# Shaping a minibinder for a DUF3168 protein

Our target is the DUF3168 domain-containing protein from Desulfuromonas thiophila.

Target sequence: MNAFFNALHALFATEPHNAFYSAIGGRFSYGEALPQGATPYAVFFGVTSLPTDTFSEELDDFSFQVNVYGSGTYQEVAVILSHCRALFDGAVLTVNGYDIMITREMQTPPWRDGDLWAAAIEFSTIIQET

Starting binder: GAAELAEEVLPMYEFFLWMIRKYIPGRRDFADELQRIYRDNSGMDAAANLLRFAYRIRGHFAEPQRRFFSTVVESLADYHGVDLNQ

The predicted pose of the binder on its target:
């Protein structure tokens, strides 16, 4: 997991805990982590090439996705996704001397994934240097 | 129920429009029709008609987007009791 995703998780876990953290009991993990045996939970992962630059070491713009899963109602998952959006949309992370601004690109309505409701939100990043 | 479906119309519309524009951008007629359905219908009729249209065009997506798109449409239709074959 790269420096950006470490910073993302650090924002998520910052005290006092935000509504997204509280709604999922801190169960926010990178990639397809096994459930901790409890719902709701969320996973995050990159959806474009992670920062690879054949000519420089600067971070490239990229996108990442958060999937939320719950065993309750359709509305529970939709509310959790709204909390995720509120935390990350417009947030700025400082990574390796760069300010990286996060913006929401799209989100899905919930869908059934086995016995769970799932929903997803995709964010894009804009790398700034000053 | 019907009230819940009506409240979910905007997110449904936005996701379907985004999918069309991103993955089948050459089909402006699909985007135009989706926008017409959203604009010209209200409440439960809008949600049902959006789902039926999305279901009708699902085959125009390539995999893996087709499978995901279809799963979303079918999940919502099943949850809200919308008959996709009307």
């Amino acid at each position: 997991m790269n420096a950006f995703f470490n910073a993302l998780h650090a924002l998520f876990a910052t005290e006092p805990h935000n509504a997204f953290y509280s709604a999922i009991g801190g169960r926010f993990s990178y990639g397809e982590a096994l459930p901790q045996g409890a719902t709701p939970y969320a996973v995050f992962f990159g959806v474009t090439s992670l920062p690879t630059d054949t000519f420089s070491e600067e971070l490239d713009d990229f996108s990442f996705q958060v999937n939320v899963y719950g065993s309750g109602t359709y509305q529970e998952v939709a509310v959790i996704l709204s909390h995720c959006r509120a935390l990350f949309d417009g947030a700025v992370l400082t990574v390796n001397g760069y300010d990286i601004m996060i913006t929401r690109e799209m989100q899905t309505p919930p869908w059934r994934d086995g016995d769970l409701w799932a929903a997803a939100i995709e964010f894009s990043t804009i790398i700034q240097e000053t | 129920g019907a009230a819940e479906l009506a409240e979910e119309v905007l997110p449904m519309y936005e996701f379907f429009l985004w999918m069309i524009r991103k993955y089948i951008p050459g089909r402006r007629d699909f985007a135009d029709e989706l926008q017409r359905i959203y604009r010209d219908n209200s409440g439960m009729d809008a949600a049902a008609n959006l789902l039926r249209f999305a279901y009708r065009i699902r085959g125009h997506f390539a995999e893996p987007q087709r499978r995901f798109f279809s799963t979303v449409v079918e999940s919502l239709a099943d949850y809200h009791g919308v008959d996709l074959n009307q």

All the structures and binding effects here come from computation, not experiment.

## Along the first and fourth helices

We begin by giving the binder serine in place of Pro11 and lysine in place of Arg66. Predicted affinity increases, and this design becomes our template, the one we build on. Pro11, in the first helix, grazes target Pro109; serine grazes target Thr108 too. Position 66, in the fourth helix, makes no lasting contact either way. Removing a proline may steady the helix, but we cannot separate the two substitutions.

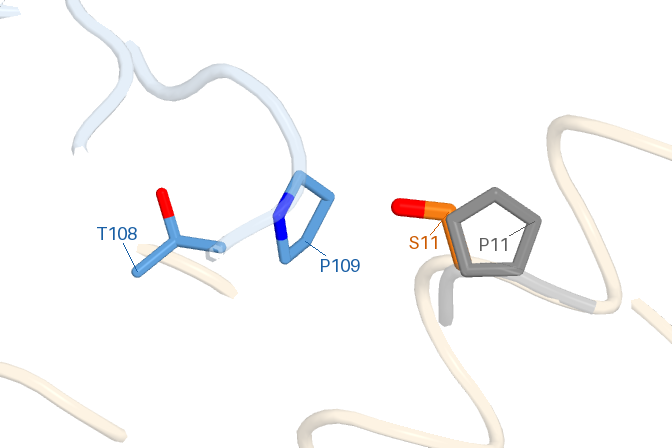
Serine (orange) in place of Pro11 (gray), with target Thr108 and Pro109 in blue. In every panel, a dashed line is a polar contact in that particular model; the text goes by what most predictions agree on, which may be fewer bonds.

Next comes tyrosine in place of Trp18, which is predicted to be harmless but is not kept. Either ring reaches from the first helix to target Met106, so tryptophan's extra bulk seems unnecessary.

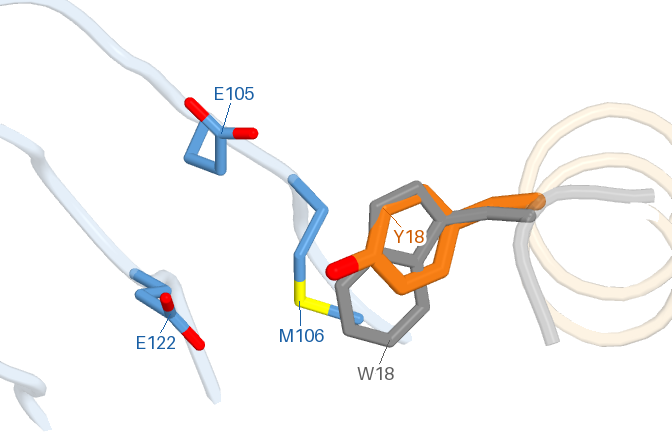
Tyrosine in place of Trp18, near target Glu105, Met106 and Glu122.

Now take aspartate in place of Glu8, isoleucine in place of Val72 and asparagine in place of Tyr79. Together they are predicted to impair binding severely. Position 8 still meets target Tyr74, and Ile72 adds target Thr108 to valine's partners, Pro109 and Trp111. Asn79 stays against target Tyr74 and Trp117 but lacks tyrosine's hydrogen bond to target Gln75. Most contacts survive, so the cost may lie in the missing ring or in crowding at 72.

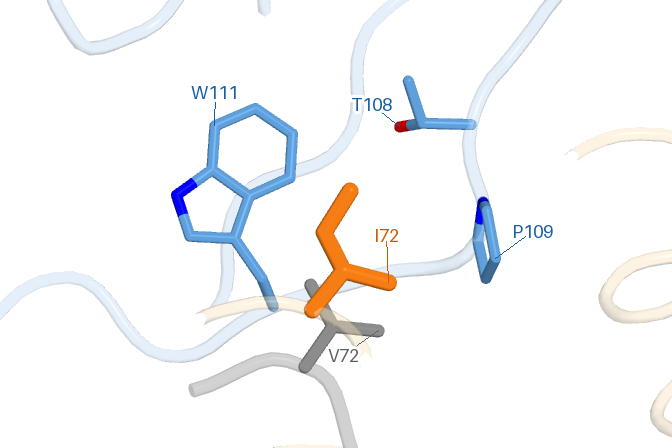
Isoleucine in place of Val72, beside target Thr108, Pro109 and Trp111.

With isoleucine in place of Phe15 and arginine in place of Phe68, predicted affinity decreases sharply. In the template, both rings meet target Thr108, with Phe15 also covering target Pro109 and Phe68 target Trp111. The new design cannot be placed reliably, but a smaller side chain and a charge plausibly spoil this hydrophobic patch.

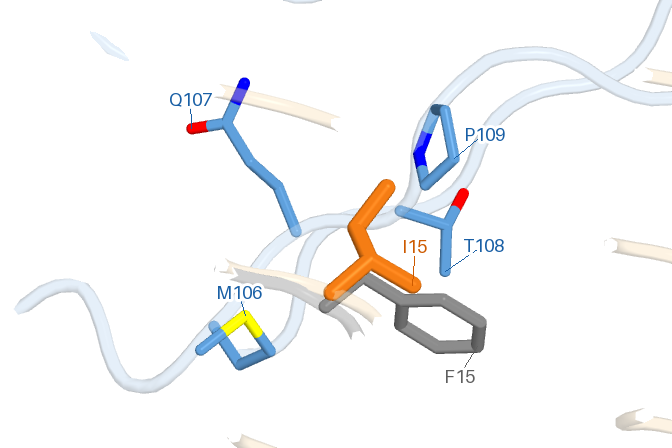
Isoleucine in place of Phe15, overlaid on the template's pose, with target Met106 through Pro109.

What about phenylalanine in place of Thr71, on the fourth helix? It is predicted to destabilize the complex greatly. Threonine only brushes target Trp111 and Arg112, whereas the ring presses against both, and binder Ser75 stops nestling against that arginine. The added bulk may be displacing a more useful neighbour.

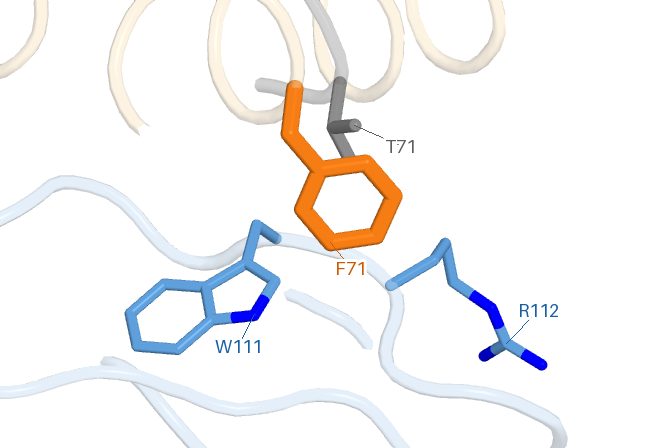
Phenylalanine in place of Thr71, by target Trp111 and Arg112.

## From target Met106 to Arg112

Our next design has glutamine in place of Glu8, tyrosine in place of Trp18 and asparagine in place of Pro64. It is predicted to improve binding and becomes the template. The contacts do not explain why: positions 8 and 18 still meet target Tyr74 and Met106 respectively, position 64 has no steady partner, and binder Tyr79 loses its hydrogen bond to target Gln75. Since Tyr18 alone is neutral, removing a charge or a fourth-helix proline may be what helps.

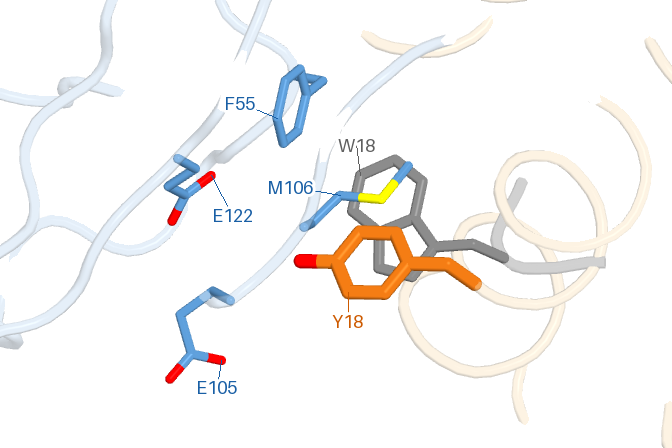
Tyrosine in place of Trp18, among target Phe55, Glu105, Met106 and Glu122.

Consider leucine in place of Tyr18, tyrosine in place of Asn64 and proline in place of Leu76. This set is predicted to be very harmful, and no dependable structure emerges. The template's Leu76 lies against target Tyr74 and Pro109. Proline cannot donate a backbone hydrogen bond and could distort the fourth helix there, making it our main suspect.

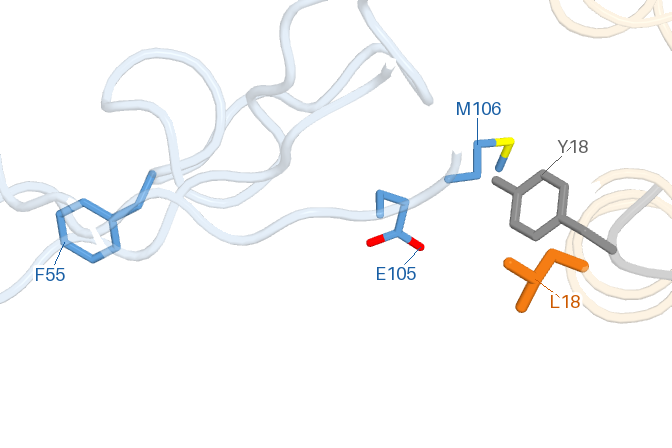
Leucine in place of Tyr18, with target Phe55, Glu105 and Met106.

Then we have glutamate in place of Gln8, threonine in place of Ser11 and histidine in place of Phe68. Predicted affinity decreases steeply. Glu8 keeps target Tyr74, and Thr11 settles against target Pro109. His68 holds target Trp111 but loses Thr108, suggesting that a smaller, more polar ring covers this surface poorly.

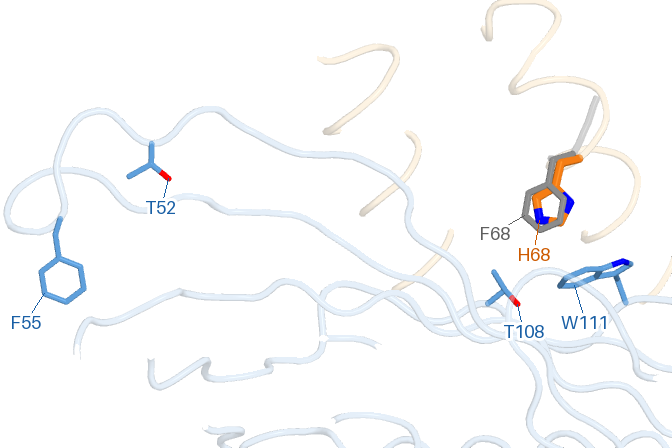
Histidine in place of Phe68, near target Thr52, Phe55, Thr108 and Trp111.

Alanine in place of Ser75 is predicted to destabilize the complex severely. Serine hydrogen-bonds to the backbone of target Arg112; alanine, lacking the hydroxyl, retains only its contact with target Trp111. The binder shifts, and its Phe68, Val72 and Tyr79 each lose a partner. New contacts, including a hydrogen bond from binder Tyr18 to target Glu122, do not compensate. The serine hydroxyl appears to hold the helix in register.

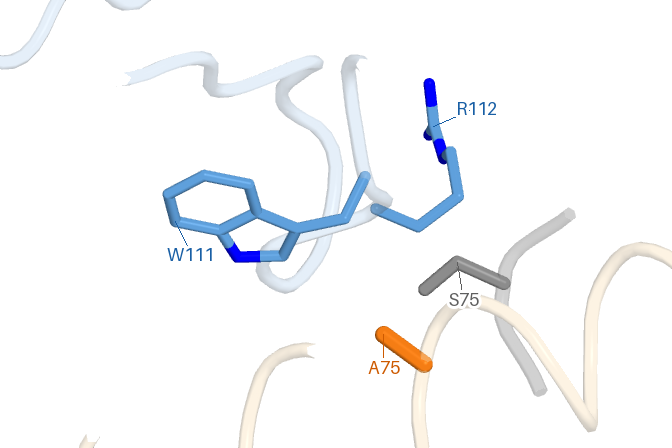
Alanine in place of Ser75, beside target Trp111 and Arg112.

Leucine in place of Tyr23, leucine in place of Asn64 and isoleucine in place of Phe68 are together predicted to impair binding greatly. How this design would sit is uncertain. Of the three replaced residues, only Phe68 steadily touches the target, so losing its flat ring is the likeliest cause.

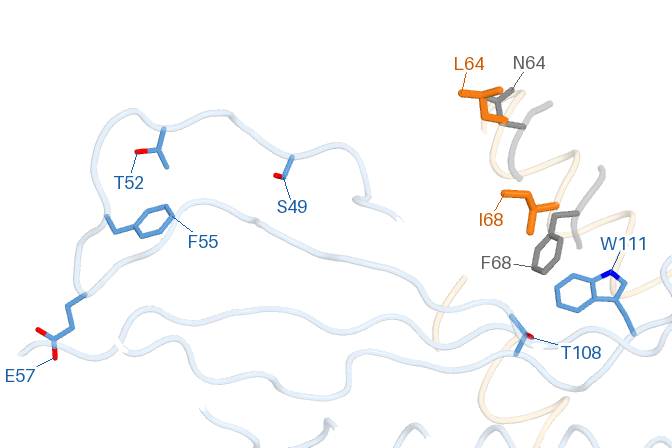
Isoleucine in place of Phe68 and leucine in place of Asn64, with target residues including Phe55, Thr108 and Trp111.

## Around target Tyr74 and Pro109

Now put asparagine in place of Leu76. This is predicted to stabilize the complex, and we carry it forward in the template. Asparagine keeps leucine's contacts with target Tyr74 and Pro109 while adding hydrogen bonds to that tyrosine and to the backbone of target Pro110. Binder Gln8 also gains a hydrogen bond to target Gln75, and binder Met12 reaches target Pro109. A polar group gives up water on entering an interface, and this amide seems to find partners that repay the cost.

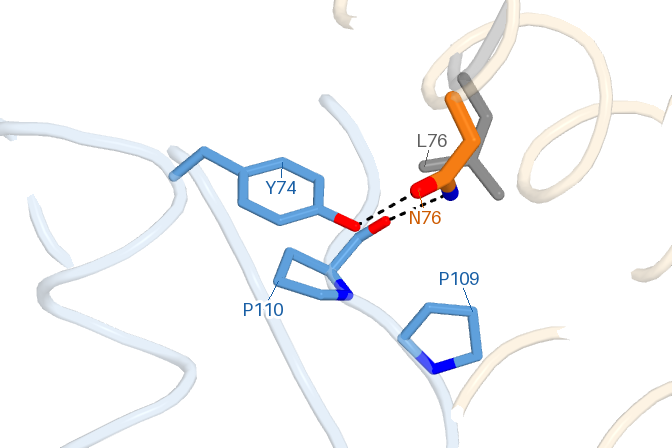
Asparagine in place of Leu76, with target Tyr74, Pro109 and Pro110.

With asparagine in place of Phe68, valine in place of Ser75 and phenylalanine in place of His80, predicted affinity decreases dramatically. Asn68 leaves target Thr108 and Trp111 and merely skims Thr52 and Thr54. Val75 touches target Trp111, Arg112 and Trp117 but cannot make serine's hydrogen bond. Position 80 hardly reaches target Tyr74 either way. The losses at 68 and 75 probably both matter.

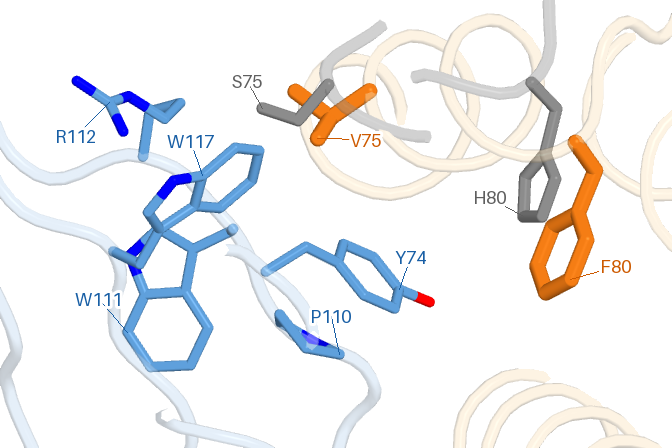
Valine in place of Ser75 and phenylalanine in place of His80, near target Tyr74, Trp111, Arg112 and Trp117.

Back on the first helix, glutamate in place of Gln8 and valine in place of Ser11 leave predicted affinity about unchanged, so the template stays. Glu8 keeps target Tyr74 but loses the hydrogen bond to target Gln75, which binder Tyr79 picks up while leaving target Trp117. Val11 sits more firmly on target Pro109, and binder Glu14 forms a salt bridge with target Arg104. Gains and losses may simply cancel.

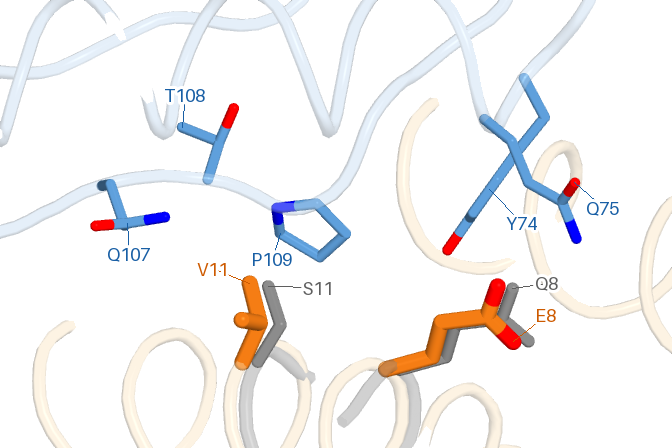
Glutamate in place of Gln8 and valine in place of Ser11, by target Tyr74, Gln75, Thr108 and Pro109.

Aspartate in place of Glu4, alanine in place of Tyr18 and phenylalanine in place of Tyr79 are predicted to be harmless together, though none is kept. The shorter Asp4 scarcely reaches target Gln75. Ala18 still touches target Met106, now joined by binder Met19 and Lys22, and that lysine forms a salt bridge with target Glu122, perhaps offsetting the lost ring. Phe79 keeps target Tyr74 and Trp117, suggesting that the hydroxyl at 79 is dispensable.

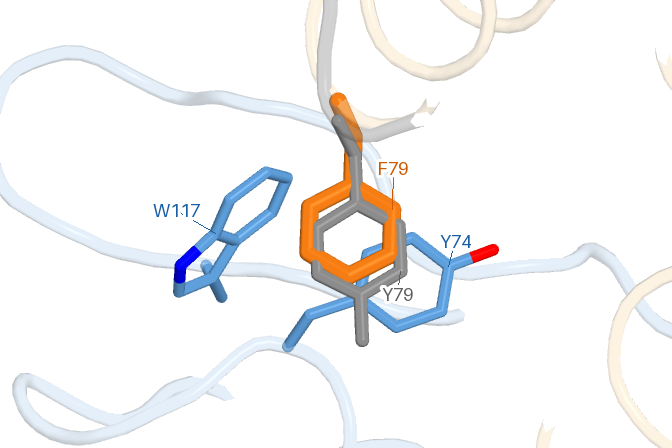
Phenylalanine in place of Tyr79, beside target Tyr74 and Trp117.

Another design combines alanine in place of Ser11, alanine in place of Val72 and serine in place of Tyr79. It is predicted to impair binding badly, with no trustworthy arrangement to inspect. The template's Val72 rests against target Pro109 and Trp111, and its Tyr79 against target Tyr74 and Trp117; shrinking both probably removes too much nonpolar surface.

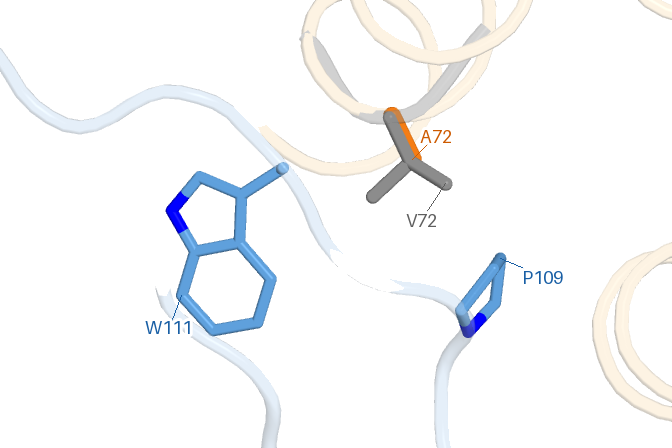
Alanine in place of Val72, overlaid on the template's pose, with target Pro109 and Trp111.

Take aspartate in place of Ser11, glutamate in place of Gln35 and leucine in place of Asn76. The combination is predicted to be very harmful. Leu76 forfeits the hydrogen bonds to target Tyr74 and Pro110, and binder Met12 loses target Pro109. Position 35, in the second helix, has no steady contact before or after. Undoing Asn76 likely contributes, and Asp11 may add a penalty by bringing charge near the target's nonpolar Pro109.

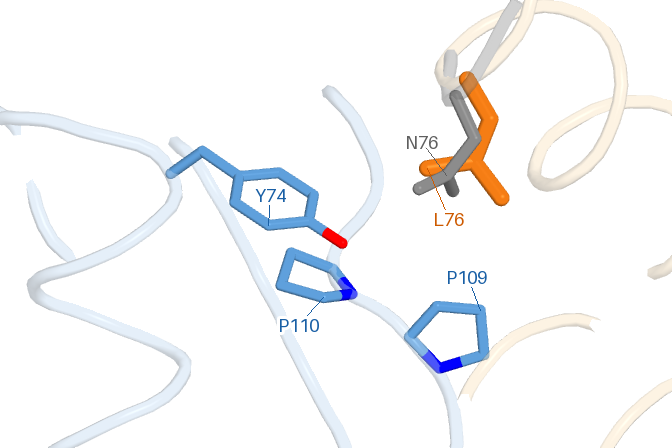
Leucine in place of Asn76, with target Tyr74, Pro109 and Pro110.

## The whole interface

Our best design carries Gln8, Ser11, Tyr18, Asn64, Lys66 and Asn76, and its predicted affinity is far higher than the starting binder's.

Final binder: GAAELAEQVLSMYEFFLYMIRKYIPGRRDFADELQRIYRDNSGMDAAANLLRFAYRIRGHFAENQKRFFSTVVESNADYHGVDLNQ

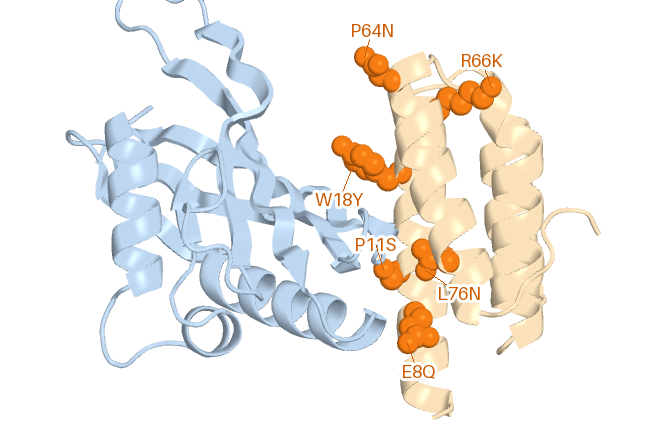
The final complex, with the target pale blue, the binder pale orange and substituted side chains as orange spheres.

So what does this target want? The predictions favor two helices covering its surface from Met106 to Arg112 and reaching its Tyr74 and Trp117. On the binder, they favor serine at 75 and asparagine at 76, compact side chains that hydrogen-bond to the target's backbone; single substitutions support both. Around these, they favor phenylalanine at 15 and 68, valine at 72 and an aromatic ring at 79, although that evidence comes from combined substitutions. Positions 8, 11 and 18 allow more variety.

The predictions argue against a bulky ring at 71 and against losing the hydroxyl at 75. Less directly, they warn against proline in the contacting helices, and against making the hydrophobic anchors smaller or more polar.